# Fitting an antibody to the acidic face of a ferredoxin domain

A surface that mixes carboxylates with exposed hydrophobic side chains poses a chemical problem: a binder must cover the oily groups without stripping water from charges it cannot pair. The target here, a (2Fe-2S) ferredoxin domain-containing protein from Actinomycetes, presents such a surface to an antibody Fv.

Target sequence: MSRRGTGPEEPTLTVCRGCCCGRTEKHPEVDHRAQLSALQATGVRVRVVDCLDACERSNVVVVSPSPAGRDAGARPVWLGGVLDVETTTEVAEWVRAGGPGVADPPGFLDLQVFSPSRRTRAEAEL

Starting Fv: VH: EVQLVESGGGLVQPGGSLRLSCAASGFTISSYYMHWVRQATGKGLEWVSGIAIQGNTRYPDSVKGRFTISRENAKNSLYLQMNSLRAGDTAVYYCARMGLSVSPPYHYKDVWGQGTTVTVSS VL: DIQMTQSPSTLSASVGDRVTITCRASQSISKYLAWYQQKPGKAPKLLIYKASNLQSGVPSRFSGSGSGTEFTLTISSLQPDDFATYYCKQSYRGITFGQGTKVEIK

All structures and binding effects described here are computed with a model, not measured. Numbering is sequential along each chain. Antibody residues are marked heavy or light, and unmarked residues belong to the target. Each step mutates the incumbent, the best design so far, and is judged against it.

## The first and second heavy-chain loops

Step 1 changes heavy Tyr33 to Asp. The tyrosine, in CDR-H1, hydrogen-bonds to Thr87 and lies against Phe108 and Gln112. Predicted binding is greatly reduced, and the mutation is dropped. The variant cannot be placed reliably on the target. Aspartate probably fails both by removing nonpolar cover from Phe108 and by bringing negative charge to an acidic surface.

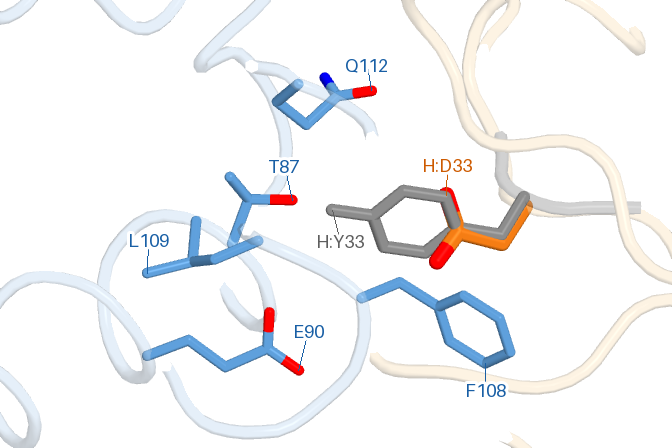
Heavy Tyr33 (gray) to Asp (orange), overlaid on the earlier pose, with target residues including Thr87, Glu90 and Phe108 in blue. Throughout, dashed lines are the polar contacts of just the one model drawn; some don't hold up in repeat predictions, and the text doesn't count them.

Step 2 changes heavy Ile53 to Thr in CDR-H2. The isoleucine rests on Asp84, and its backbone hydrogen-bonds to Gln112. The mutation is predicted to be beneficial and enters the incumbent. Threonine hydrogen-bonds to Gln112 and the backbone of Gly81, while heavy Tyr33 gains a bond to Glu90. A small hydroxyl-bearing side chain appears to suit these polar neighbors better than a hydrocarbon does.

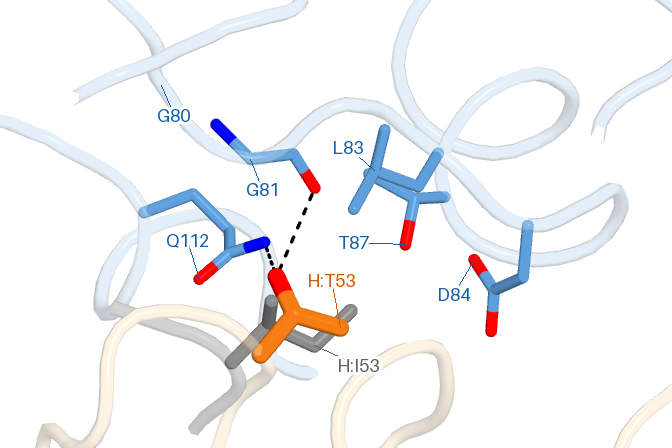
Heavy Ile53 to Thr, with Gly81, Asp84 and Gln112 of the target.

Step 3 changes heavy Ser31 to Thr, where the serine only grazes Glu29, Leu83 and Asp84. The variant is expected to be a much stronger binder and becomes the incumbent. Threonine itself just brushes Val30, Leu83 and Asp84, but new hydrogen bonds join heavy Tyr32 to Glu29 and heavy Arg58 to the Gly107 backbone. The benefit may therefore be indirect, with the branched side chain settling CDR-H1 into a useful shape.

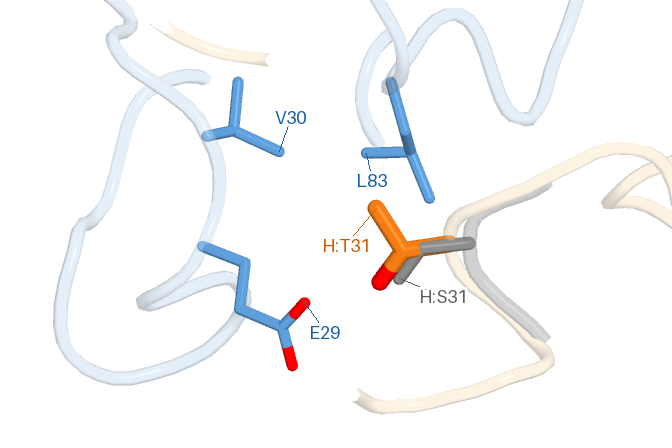
Heavy Ser31 to Thr, beside the target's Glu29, Val30 and Leu83.

## The margins of the heavy-chain footprint

Step 4 changes heavy Tyr108 to Phe in CDR-H3. This tyrosine hydrogen-bonds to Glu86 in the starting design but hardly reaches it in the incumbent. Predicted binding is essentially unchanged, so the tyrosine stays. Phenylalanine makes no lasting contact with the target, suggesting that the hydroxyl contributes little at this stage.

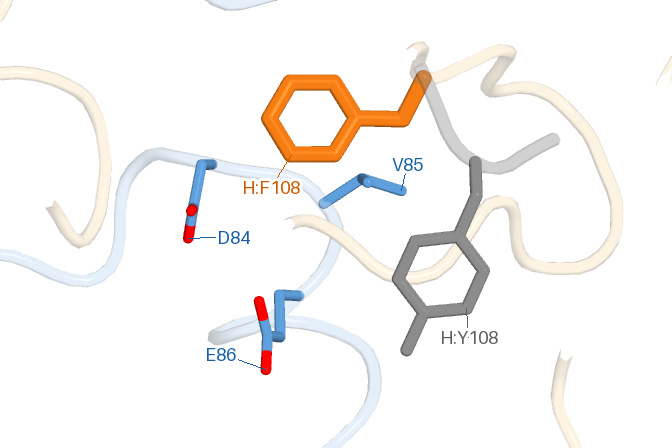
Heavy Tyr108 to Phe, with the target's Asp84, Val85 and Glu86.

Step 5 changes heavy Ile29 to Phe, at a CDR-H1 position with no persistent target contact. This is expected to reduce affinity sharply and is discarded. Phenylalanine does not engage the target either, yet Glu29 loses hydrogen bonds to heavy Tyr32 and the backbone of heavy Thr28, and heavy Tyr32 leaves Asp84. The larger ring probably distorts the loop from within.

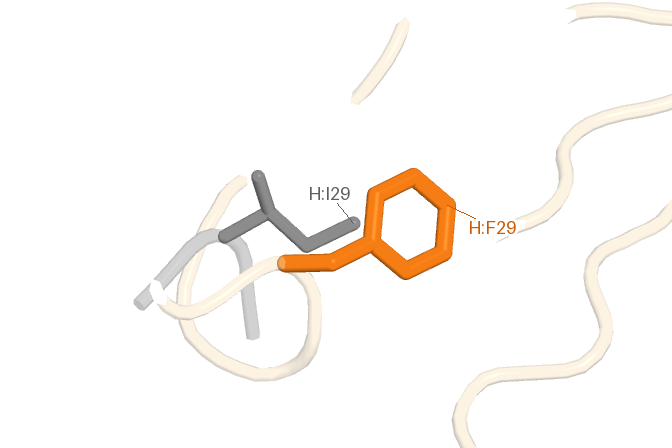
Heavy Ile29 to Phe, with no target residue near enough to show.

## Around Phe108, Leu111 and Gln112

Step 6 combines heavy Tyr33 to Met with heavy Met98 to Leu. The tyrosine now contacts Glu86, Glu90, Phe108 and Gln112 and hydrogen-bonds to Thr87 and Glu90, whereas heavy Met98 has no regular target partner. Predicted binding is improved, and both mutations are carried forward. Heavy Met33 retains only the Phe108 contact, and heavy Leu98 skims Glu86. Heavy Arg58 trades its Gly107 bond for contact with Phe108, and heavy Leu100 settles against Glu86. The tyrosine's hydrogen bonds thus seem dispensable. Better nonpolar packing may explain the gain, but neither mutation can be credited alone.

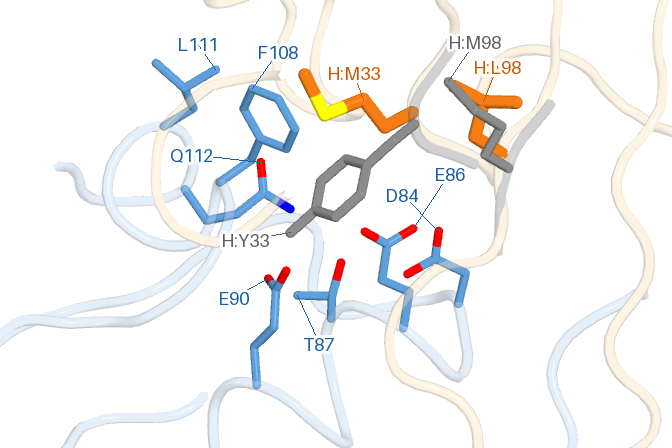
Heavy Tyr33 to Met and heavy Met98 to Leu, with target residues including Glu86, Glu90 and Phe108.

Step 7 changes heavy Gln54 to Leu. The glutamine lies against Gly80 and Gln112 and hydrogen-bonds to Arg57 and the Gln112 backbone. The mutation is predicted to be neutral and is not kept. Leucine contacts Arg57, Gly80, Gln112 and Phe114, while heavy Leu100 shifts from Glu86 to Val85. Added nonpolar contact plausibly offsets the lost hydrogen bonds.

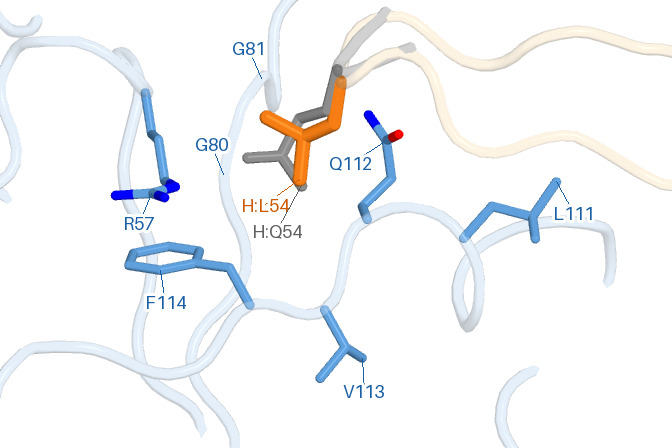
Heavy Gln54 to Leu, with the target's Arg57, Gly80, Gln112 and Phe114.

## CDR-H2 and the light-chain contacts

Step 8 pairs heavy Asn56 to Met with light Tyr92 to Leu. The asparagine touches Leu111 and hydrogen-bonds to its backbone, and the tyrosine shares a main-chain hydrogen bond with Gly107. Together the mutations are predicted to be strongly deleterious, and the incumbent stands. No dependable bound structure emerges. Methionine cannot replace the amide's hydrogen bond, whereas leucine could in principle keep a main-chain one, so the heavy mutation is a plausible but unproven cause.

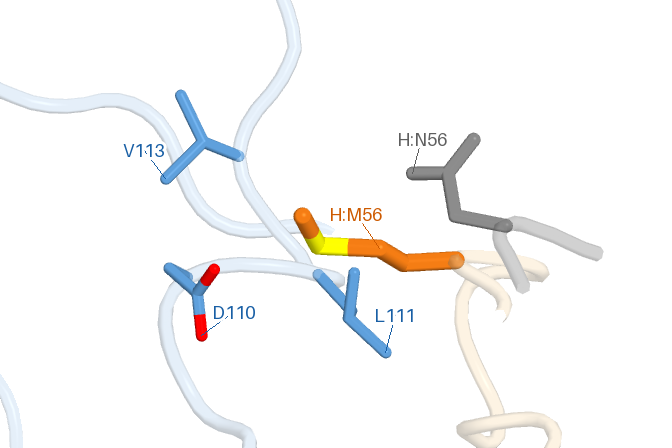
Heavy Asn56 to Met, overlaid on the earlier pose, with the target's Asp110, Leu111 and Val113.

Step 9 pairs heavy Thr53 to Tyr with light Tyr32 to Leu. The threonine bonds to Gly81 and Gln112, while light Tyr32 bonds to Glu93 and leans on Pro106. This variant is expected to be a far weaker binder and is set aside. Its position on the target is uncertain. Crowding at heavy position 53, loss of the Glu93 bond, or both could be responsible.

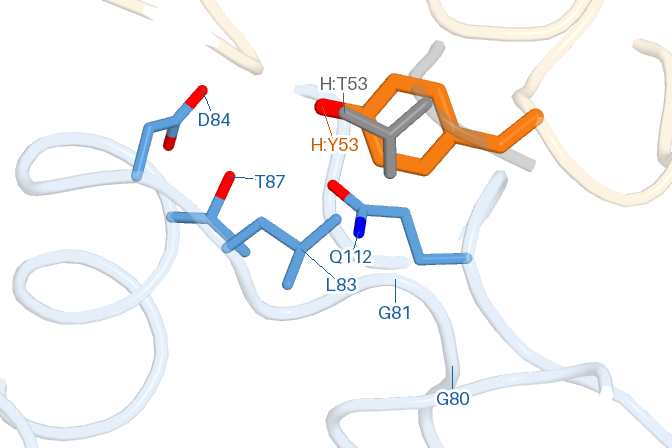
Heavy Thr53 to Tyr, with the target's Gly81, Asp84 and Gln112.

## Side chains along CDR-H1 and CDR-H2

Step 10 changes heavy Thr31 to Val. The threonine lightly touches Glu29, Val30, Leu83 and Asp84. Predicted binding is reduced, so threonine remains. Valine sits against Leu83, but the bond from heavy Tyr32 to Glu29 disappears. Since serine offers only the hydroxyl and valine only the branching, threonine's advantage likely requires both.

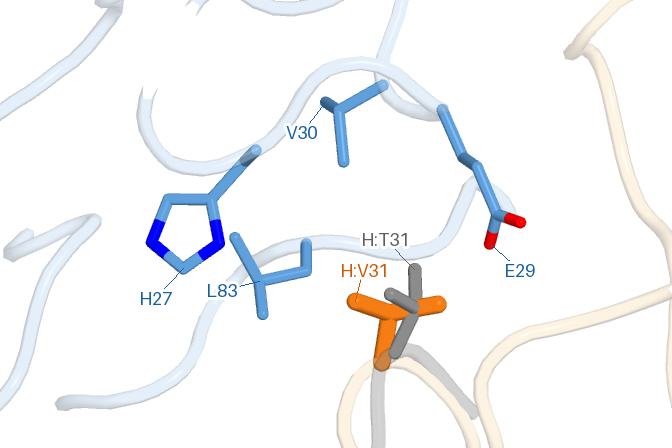
Heavy Thr31 to Val, with the target's His27, Glu29, Val30 and Leu83.

Step 11 changes heavy Ala52 to Val, where the alanine's methyl group meets Leu111. Predicted binding is about the same, and alanine is retained. Valine reaches Phe108 and Gln112 as well as Leu111. Heavy Met33 gains contact with Glu86 and Thr87, while heavy Leu100 loses Glu86. There seems to be room for a larger group, but little reward for filling it.

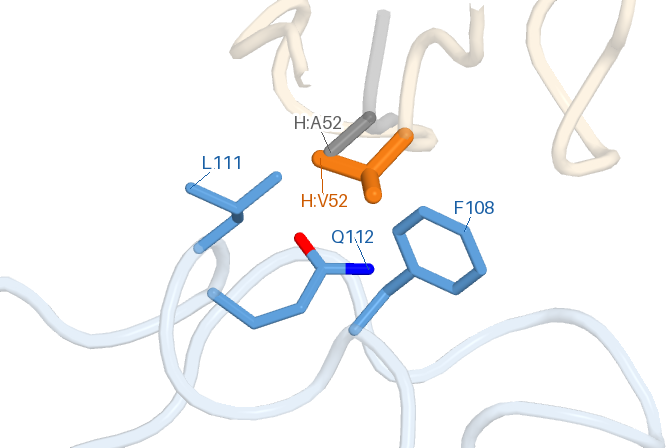
Heavy Ala52 to Val, with the target's Phe108, Leu111 and Gln112.

Step 12 changes heavy Thr57 to Leu, at a position that only glances off Leu111. The mutation is expected to reduce affinity and is rejected. Leucine touches Leu111 just as faintly, heavy Leu100 moves from Glu86 to Val85, and light Lys50 loses its salt bridge to Glu93. That loss may matter, but the local contacts do not explain it.

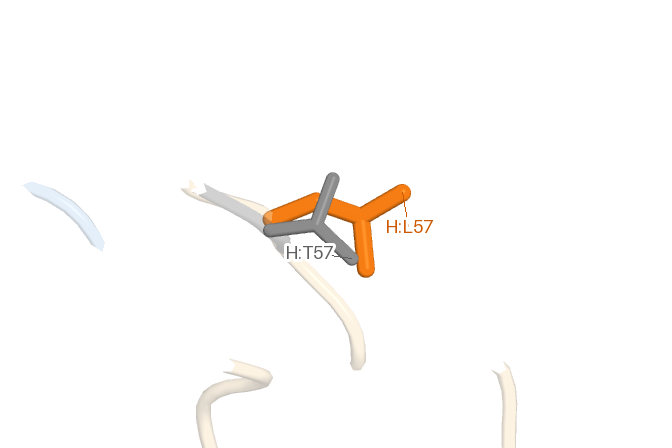
Heavy Thr57 to Leu, with no target residue close enough to draw.

Step 13 changes heavy Ala52 to Gly, removing the methyl group that meets Leu111. Predicted binding is greatly reduced, and the incumbent holds. Glycine scarcely reaches Leu111 and Gln112. Heavy Met33 and heavy Thr53 add contacts with Gln112, and heavy Asn56 bonds to the Asp110 backbone, but heavy Thr28 and heavy Tyr32 lose their bonds to Glu29. Because alanine and valine both serve, some side chain is probably needed here to fill space or restrain the loop.

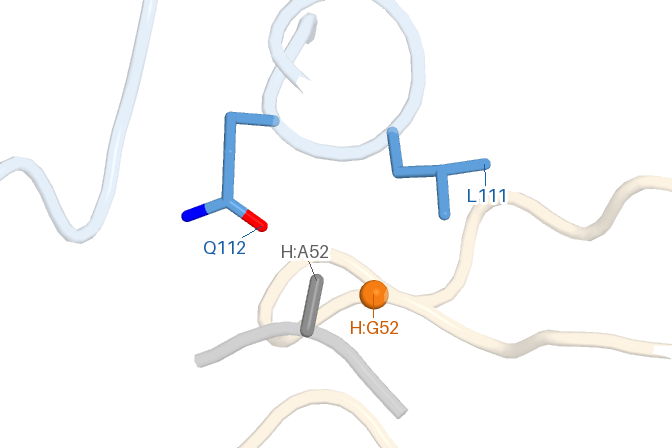
Heavy Ala52 to Gly, with the target's Leu111 and Gln112.

Step 14 combines heavy Tyr32 to Ser with heavy Met33 to Tyr. Heavy Tyr32 bonds to Glu29 and rests on Asp84, and the methionine contacts Phe108. The pair is predicted to be highly deleterious and is not adopted. Serine keeps only a faint contact with Asp84. The restored tyrosine regains its former contacts, while heavy Arg58 leaves Phe108. Since earlier incumbents tolerate heavy Tyr33, losing heavy Tyr32 is the likelier main cause, though it is not tested alone.

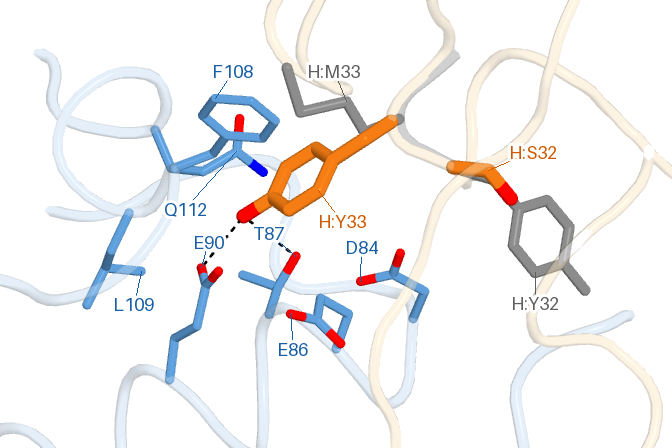
Heavy Tyr32 to Ser and heavy Met33 to Tyr, with the target's Asp84, Thr87, Glu90 and Phe108.

## The whole interface

The best design comes from step 6 and carries four heavy-chain mutations: Ser31 to Thr, Tyr33 to Met, Ile53 to Thr and Met98 to Leu. It is expected to be a much stronger binder than the starting Fv, and its interface is modelled with confidence.

Final Fv: VH: EVQLVESGGGLVQPGGSLRLSCAASGFTISTYMMHWVRQATGKGLEWVSGIATQGNTRYPDSVKGRFTISRENAKNSLYLQMNSLRAGDTAVYYCARLGLSVSPPYHYKDVWGQGTTVTVSS VL: DIQMTQSPSTLSASVGDRVTITCRASQSISKYLAWYQQKPGKAPKLLIYKASNLQSGVPSRFSGSGSGTEFTLTISSLQPDDFATYYCKQSYRGITFGQGTKVEIK

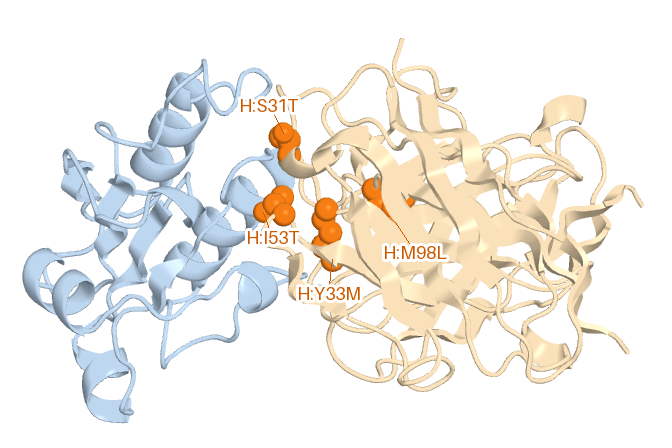
The final complex, with the target pale blue, the antibody pale orange and the mutated side chains as orange spheres.

The predictions favor a binder that covers Phe108 and Leu111 with nonpolar surface. Heavy Met33, heavy His35, heavy Trp47, heavy Arg58 and light Ile95 surround Phe108, with the methionine favored in company with heavy Leu98. Leu111 is served by alanine or valine at heavy position 52 and by the amide of heavy Asn56.

Around this center, the favored partners are mostly polar. Heavy Thr53 bonds to Gly81 and Gln112, while heavy Thr28 and heavy Tyr32 hold Glu29, apparently supported by heavy Ile29 and heavy Thr31. Light Tyr32 bonds to Glu93, and heavy Arg58, light Lys50 and light Arg93 form salt bridges with Asp110, Glu93 and Asp104, respectively. Heavy position 54 accepts glutamine or leucine, and heavy position 108 tyrosine or phenylalanine.

In the heavy chain, the predictions argue against aspartate at 33, phenylalanine at 29, valine at 31, glycine at 52 and leucine at 57. With less certainty, because the mutations come in pairs, they also discourage a bulky ring at heavy position 53 and replacement of heavy Tyr32, heavy Asn56, light Tyr32 or light Tyr92.